Antibody variants against the MioC protein

The target was the MioC protein from Gammaproteobacteria.

Target sequence: MANYEIIVGTVLGASEYVADALKETLEANGDSASIHLEPEFTALSLQNTWLICTSTHGAGDLPDNILPFAKQLKSQQLNDVEFLVVGLGDSSYDTYCYGAEKMQQLLQKCGAKQLHQPLHIDVLHHPIPEDPAVEWLNAFLQSR

Starting antibody Fv, numbered sequentially along the heavy (H:) and light (L:) chains: VH: QVQLQESGPGLVKPSETLSLTCTVSGFSIKSSLYHWVRQAPGKGLEWLGVISGGGSTYYNTPFTSRLTISVDTSKNQFSLKLSSVTAADTAVYYCARFIFGPSNHWGQGTLVTVSS VL: EIVLTQSPDFQSVTPKEKVTITCRASQSVSKYLHWYQQKPDQSPKLLIKHASTLLSGIPSRFSGSGSGTDFTLTINSLEAEDAATYYCQQYTGNLITFGQGTKLEIK

Folding the sequences together gives this model.
């Protein structure tokens, strides 16, 4: 049994819906998960697996709701933290999934260990992004 | 413990602007998505649009030319303006908060009647 | 736009009978279809999310099934308090649509 912190960056809700489907998948696997829409570093357990689920805002920026969390991380050492990343984006933009890339790079710079290949979901090709996200997570859960 | 309450005039004259406010308590409006849904008497639910706490909006296609949704984070409120109303806009108007998918948090609804 | 079509529009039902309501989507919504109950003069109440997951506090006589385009809400032993209008709903692509509703009345 593992415990997950699902950290959501969202503009109009697609990442939040994906996060709910991922939480349901983890619970069906016998794990536990908490979803954070206003993540605070001090509220997260460093012993839990962090699952980043984020879209991209504007010209490649993180969504506004996750920006304070990203700032909190810049001074942290996260060598005991393990994480996974799911990004939602639109491949017609040069900034496709930059939010997910920024969080991945930030966590790695802080020393966190990435457990699986990141998933970048192109919403132009996946009108139901929950499905590829769940498939990806199940592949990870089977491989561990 | 999230509560939503609609407020505004219950009577609007044709061709004028319908204006409603939703007050959110028990949660910061800066996070999540907030929706307007209406229901004409004896009819089904009709989604109007959504706003994020950051002010990003998306409107249902029939309403794009008449609908404005806005947010005031200092008052923890979001609002609806529907211009050029007709009798067809007579409905109960609900505000709703969608968290993690479908909505568990709806206001009580407020009837707005469009009549001369 | 995804259109949700419910059947029937109206049904007069007897207590303790099994009731089945269907919802058909014009395009696949995978399992991401949801059911609401609305009693007269009340706000909608979410019963079931993701086709089959009952919300906490919802009686076990309610169940949902389906995937893709065809979905069913079942009330296995109807009670008088279940007289209400039922709506299916989806939110694919940030667009929300509701079915037209199914009204259940007690005979």
């Amino acid at each position: 049994m593992a415990n997950y912190e699902i950290i959501v960056g969202t503009v109009l809700g697609a990442s939040e819906y994906v996060a709910d489907a991922l939480k349901e998948t983890l619970e069906a696997n016998g794990d536990s998960a908490s979803i954070h829409l206003e993540p605070e570093f001090t509220a997260l357990s460093l012993q839990n697996t962090w699952l980043i689920c984020t879209s991209t805002h504007g010209a490649g920026d993180l969504p506004d709701n996750i920006l304070p969390f990203a700032k909190q991380l810049k001074s942290q050492q996260l060598n005991d933290v393990e994480f996974l990343v799911v990004g939602l984006g639109d491949s017609s933009y040069d900034t496709y999934c930059y939010g997910a890339e920024k969080m991945q790079q930030l966590l790695q710079k802080c020393g966190a260990k990435q457990l699986h290949q990141p998933l970048h979901i192109d919403v132009l090709h996946h009108p139901i992004p929950e499905d590829p996200a769940v498939e990806w997570l199940n592949a990870f859960l089977q491989s561990r | 413990q999230v509560q939503l309450q609609e407020s505004g005039p219950g009577l609007v004259k044709p061709s004028e602007t319908l204006s409603l406010t939703c007050t959110v308590s028990g949660f910061s409006i800066k996070s999540s998505l907030y929706h307007w849904v209406r229901q004409a008497p004896g009819k089904g639910l009709e989604w109007l649009g959504v706003i994020s706490g950051g002010g990003s909006t998306y409107y249902n296609t029939p309403f794009t030319s008449r609908l404005t949704i806005s947010v005031d984070t200092s008052k923890n409120q979001f609002s609806l303006k529907l211009s050029s109303v007709t009798a067809a806009d007579t409905a109960v108007y609900y505000c709703a908060r969608f968290i993690f998918g479908p909505s568990n948090h709806w206001g009580q609804g407020t009837l707005v009647t469009v009549s001369s | 736009e995804i259109v949700l079509t419910q059947s029937p529009d109206f049904q007069s039902v007897t207590p303790k009978e099994k009731v089945t309501i269907t919802c058909r989507a014009s395009q696949s919504v995978s399992k991401y279809l949801h059911w609401y109950q609305q009693k007269p003069d009340q706000s909608p109440k979410l019963l079931i999310k993701h086709a089959s997951t009952l919300l906490s506090g919802i009686p076990s006589r309610f169940s949902g099934s389906g995937s893709g385009t065809d979905f069913t809400l079942t009330i296995n032993s109807l009670e008088a308090e279940d007289a209400a209008t039922y709506y299916c709903q989806q939110y694919t692509g940030n667009l929300i649509t509701f079915g037209q509703g199914t009204k259940l009345e007690i005979k």

All structures and binding effects here were predicted by a model, and experiments might show something different.

The first candidate combined H:L33->N in CDR-H1 with H:S56->F in CDR-H2, and was expected to enhance affinity over the start. H:L33 had rested against target loop residues L12 and G13, whereas the asparagine kept only L12. H:S56 had also touched target L12, and the phenylalanine reached target V11 and H57 instead. Its ring may have covered more of these loops than serine could, although neither swap was tested alone. This became the best design so far.

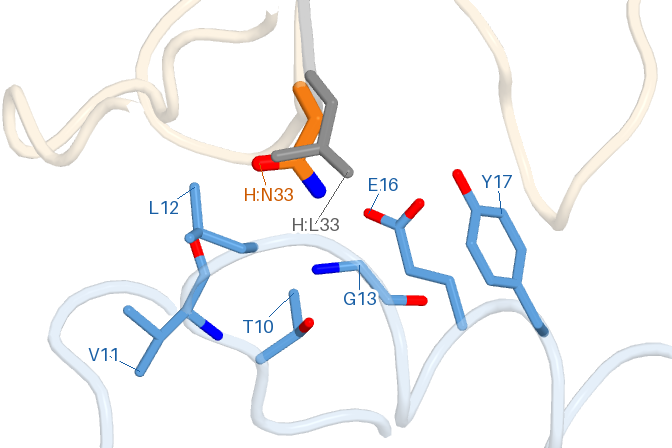
H:L33->N beside target T10, V11, L12, G13, E16 and Y17, with the old side chain in gray, the new one in orange and target residues in blue. The close-ups each come from a single predicted structure, whose polar contacts are dashed; some don't hold up in repeat predictions, and the text doesn't count them.

Pairing H:F56->V with the framework swap L:K49->L was expected to reduce affinity. The valine lay against target V11 and L12 rather than V11 and H57. L:K49 had formed a salt bridge with D20 on a target helix, which the uncharged leucine only grazed. Losing that charge pair was a plausible cost, and a new contact between H:I99 and target E16 did not make up the difference. Neither swap was kept.

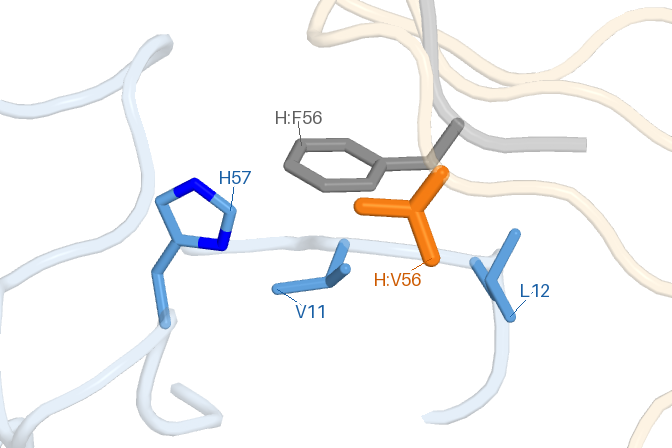
H:F56->V with target V11, L12 and H57.

Two CDR-L1 swaps, L:V29->T and L:Y32->F, together reduced predicted affinity. Threonine, like valine, only brushed target I128, and phenylalanine sat against target A21, I128 and E130 just as tyrosine had. The contacts therefore did not explain the result, though the tyrosine hydroxyl may have suited the acidic surroundings. The best design so far stood.

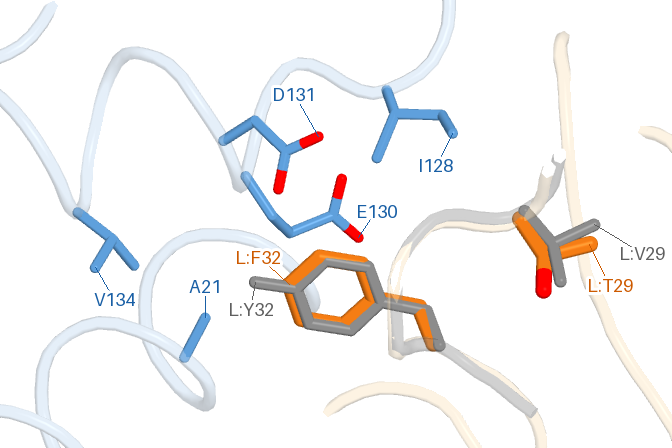
L:Y32->F and L:V29->T near target A21, I128, E130, D131 and V134.

With H:N33->Q and L:K49->Y, affinity was expected to fall sharply. The model could not place this antibody reliably, so its new contacts were unknown. Glutamine lengthened a side chain that had fitted against target L12, and tyrosine removed the positive charge facing target D20. Either could have been responsible, and both were dropped.

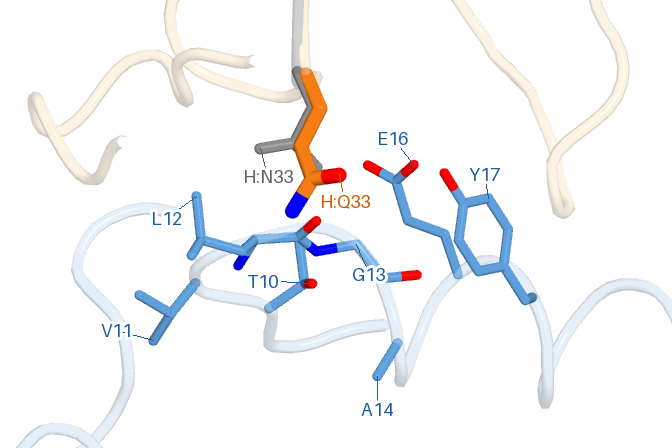
H:N33->Q laid onto the earlier design's pose, with target T10 through A14, E16 and Y17.

A candidate carrying H:S31->G and H:N33->D, both in CDR-H1, was expected to reduce affinity greatly. Its position on the target was uncertain. Glycine lacked the hydroxyl of H:S31, a residue that had hydrogen-bonded to target E38, while aspartate put a negative charge at a position that had touched hydrophobic target L12. Both were plausible liabilities, and the pair was set aside.

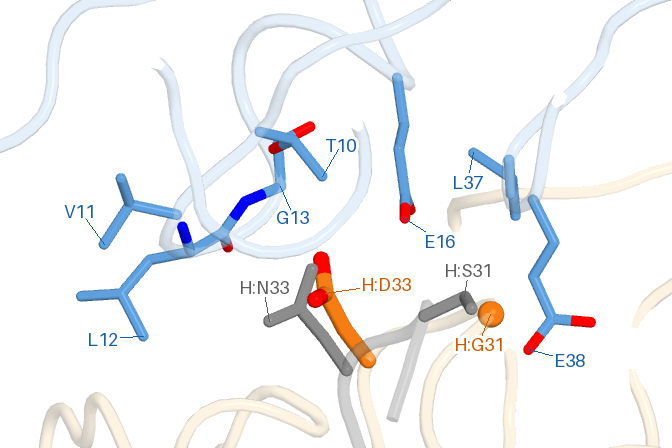
H:N33->D and H:S31->G laid onto the earlier design's pose, with target T10 through G13, E16, L37 and E38.

In CDR-L3, L:Y91->T and L:N94->Q brought a large reduction in predicted affinity. Each new residue kept its predecessor's partner, threonine against target Y17 and glutamine against target L12. Elsewhere, however, the salt bridge from L:K31 to target E24 disappeared. Small, polar threonine may have covered the target's aromatic ring poorly, and the lost bridge suggested that the effect spread beyond the swapped positions. Neither swap was carried forward.

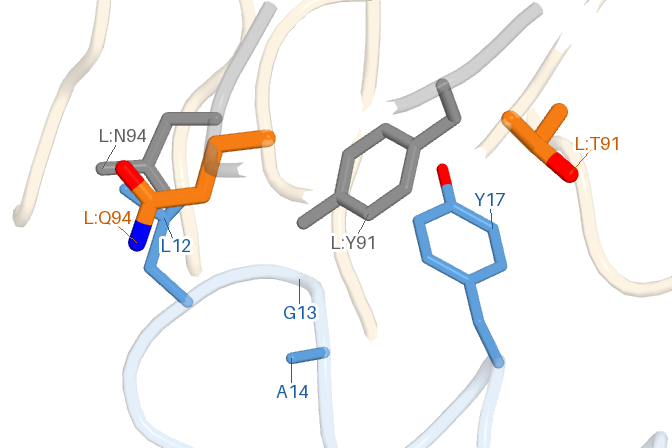
L:Y91->T and L:N94->Q with target L12, G13, A14 and Y17.

H:F56->Y together with L:Y32->R was expected to reduce affinity severely. No dependable complex emerged. The heavy-chain swap added only a hydroxyl to the ring beside target V11 and H57, while the light-chain swap replaced the ring lying on target A21, I128 and E130 with a flexible, charged side chain. Arginine might in principle have paired with the glutamate, but it probably suited the two nonpolar residues less well. The best design so far was unchanged.

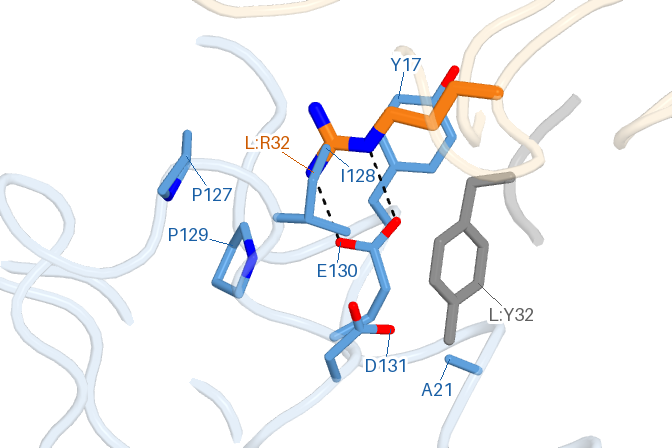
L:Y32->R near target Y17, A21 and P127 through D131.

Predicted affinity for H:F100->R in CDR-H3, combined with L:Y32->F, was far below that of the best design so far. There, H:F100 had leaned on target I35 and L37, hydrophobic partners poorly matched to arginine. The model settled on no reliable arrangement for the candidate. Since L:Y32->F had earlier appeared in a milder loss, the arginine was a reasonable suspect, although it was not isolated. Both swaps were discarded.

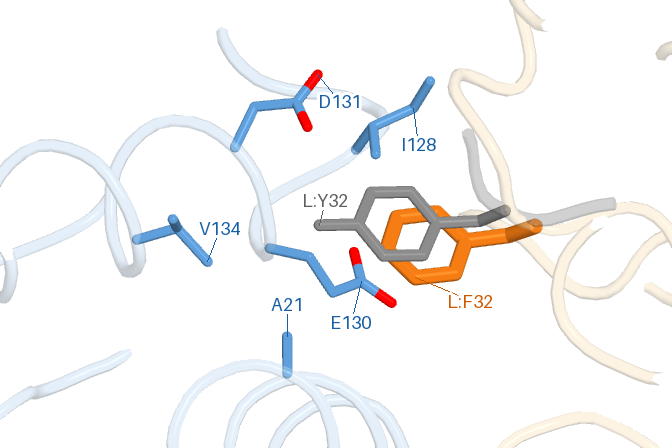
L:Y32->F with target A21, I128, E130, D131 and V134.

Swapping H:S32->N in CDR-H1 along with L:Y32->H was expected to reduce affinity by a wide margin. The binding geometry was left unresolved. H:S32 had only skimmed target E16 and L37, whereas L:Y32 had been seated against target A21, I128 and E130. A smaller, more polar histidine ring may have filled that site less well. The candidate was not retained.

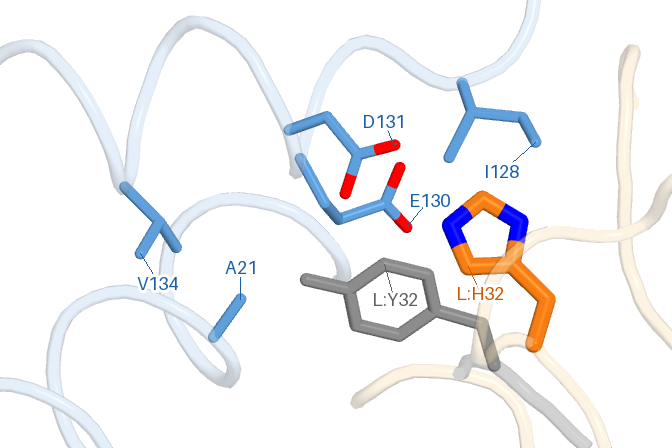
L:Y32->H laid onto the earlier design's pose, with target A21, I128, E130, D131 and V134.

The combination of L:Y32->T with L:G93->D in CDR-L3 gave a steep drop in expected affinity. New contacts could not be assigned with confidence. Threonine offered much less surface than the tyrosine ring. L:G93 had scarcely met target P127, and aspartate added bulk and negative charge near a stretch of target that included acidic E130 and D131. Either change might have hurt, and neither was kept.

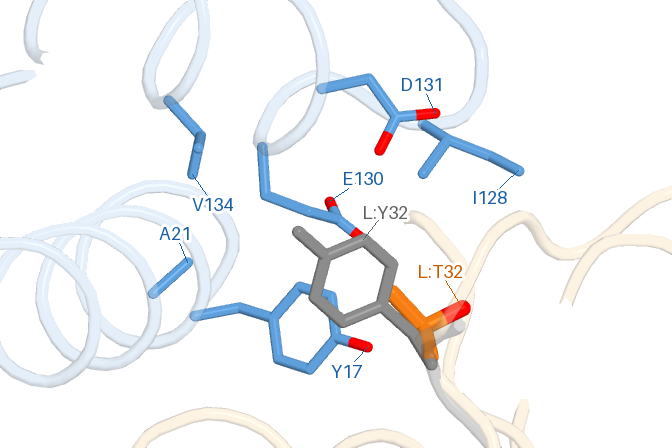
L:Y32->T near target Y17, A21, I128, E130, D131 and V134.

The next candidate, H:F56->E with L:Y91->I, was expected to enhance affinity. Glutamate lay along target V11 and L12, presumably through the nonpolar part of its side chain, where phenylalanine had met V11 and H57. Isoleucine preserved the contact with target Y17. Neither binder position thus required an aromatic ring. Isoleucine may have suited target Y17 better than the more polar threonine had, but different accompanying swaps clouded that comparison. Both swaps entered the best design so far.

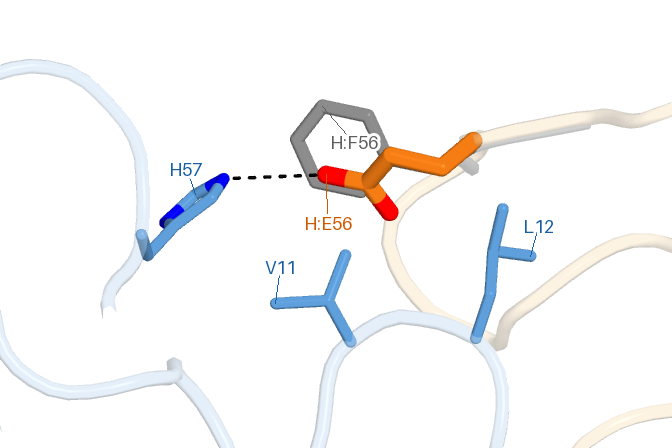
H:F56->E with target V11, L12 and H57.

On that background, H:E56->N and L:Y32->K were expected to reduce affinity heavily. The model found no trustworthy placement. Asparagine shortened and neutralized the side chain beside target V11 and L12, and lysine removed the ring from target A21, I128 and E130. As with arginine, a positive charge near the target's acidic residues seemed no substitute for tyrosine, although the heavy-chain swap may also have contributed. The pair was dropped.

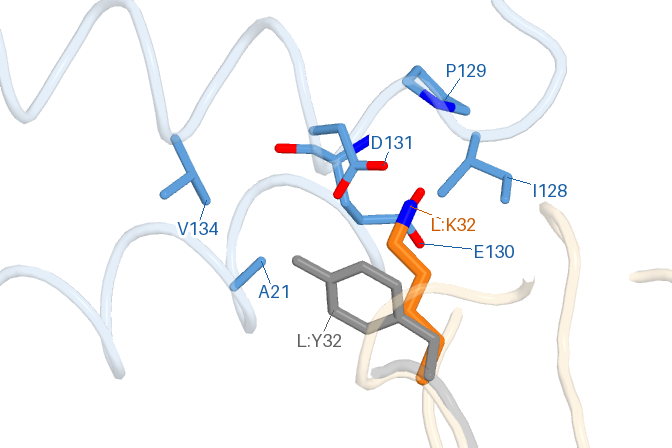
L:Y32->K laid onto the earlier design's pose, with target A21, I128 through D131 and V134.

Introducing H:S32->I in CDR-H1 and H:T57->S in CDR-H2 enhanced predicted affinity. H:S32 had lacked a consistent partner in the best design so far, while isoleucine reached target loop residue L37. Serine at H:57 stayed as marginal to target L12 as threonine had been, and H:F100 lost its contact with target I35. The new hydrophobic pairing was the likeliest source of the gain, though the swaps were not separated. This candidate became the best design so far.

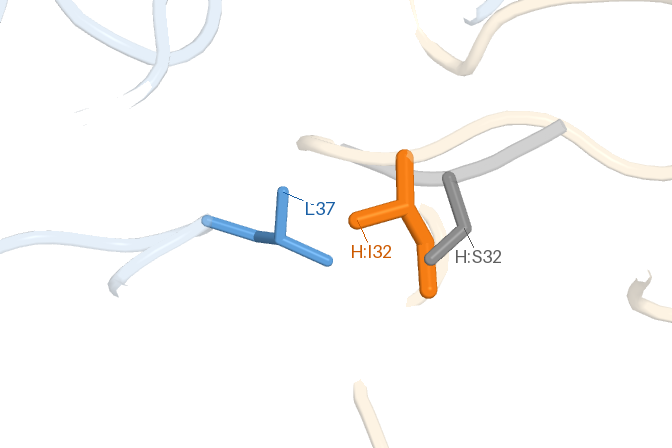
H:S32->I beside target L37.

A candidate with H:S52->R in CDR-H2 and L:N94->V in CDR-L3 was expected to reduce affinity. H:S52 had hardly reached target V11 and L12. Arginine pressed against target T10 and V11, hydrogen-bonded to the T10 backbone and formed a salt bridge with target D64. Valine kept the contact with target L12, but L:T92 lost its contact with target P127. The added interactions did not explain the decline, and may have been outweighed by that loss or by the cost of partly burying arginine. Neither swap was adopted.

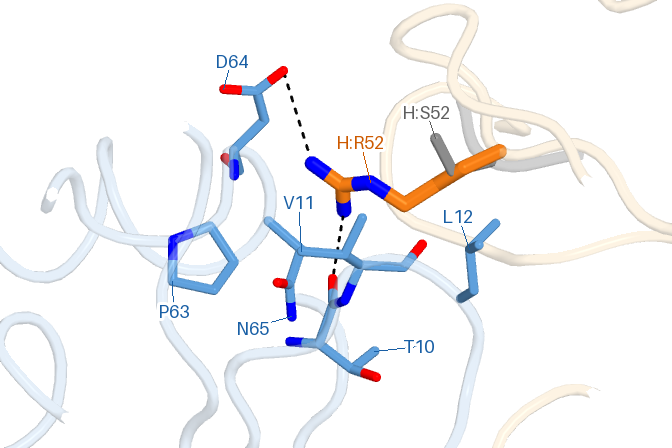
H:S52->R with target T10, V11, L12, P63, D64 and N65.

The best design overall carried H:S32->I, H:L33->N, H:S56->E, H:T57->S and L:Y91->I. Together these were expected to enhance affinity greatly over the start, and the interface was modelled with confidence.

Its sequence was: VH: QVQLQESGPGLVKPSETLSLTCTVSGFSIKSINYHWVRQAPGKGLEWLGVISGGGESYYNTPFTSRLTISVDTSKNQFSLKLSSVTAADTAVYYCARFIFGPSNHWGQGTLVTVSS VL: EIVLTQSPDFQSVTPKEKVTITCRASQSVSKYLHWYQQKPDQSPKLLIKHASTLLSGIPSRFSGSGSGTDFTLTINSLEAEDAATYYCQQITGNLITFGQGTKLEIK

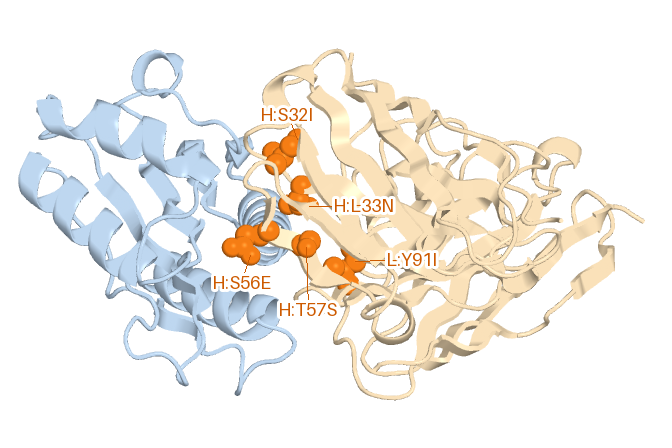
The whole final complex, with the target in pale blue, the binder in pale orange and side chains that differ from the start as orange spheres.

Overall, the predictions favored positive charges and hydrogen-bond donors facing the target's acidic residues. H:R97, L:K49 and L:K31 formed salt bridges with target E16, D20 and E24, respectively. Hydrogen bonds ran from L:H50 to target D20 and E24, from L:T53 to E24, from L:S30 to D131 and from H:S31 to E38, which H:F27 also touched.

Between these polar contacts, the predictions favored aromatic or hydrophobic side chains: tyrosine at L:32 against target A21, I128 and E130, isoleucine at L:91 against Y17, phenylalanine at H:100 against Y17 and D20, and isoleucine at H:32 against L37. The target loop around V11 and L12 accepted mixed chemistry. H:N33, H:V50 and L:N94 surrounded target L12, while H:E56 in the final model lay against target V11 and hydrogen-bonded to H57.

The predictions argued against replacing L:Y32, removing the charge of L:K49, putting arginine at H:100 or H:52, or lengthening or charging H:N33. Because every swap came with a partner, these cautions rested on pairs, with the most consistent evidence at L:Y32.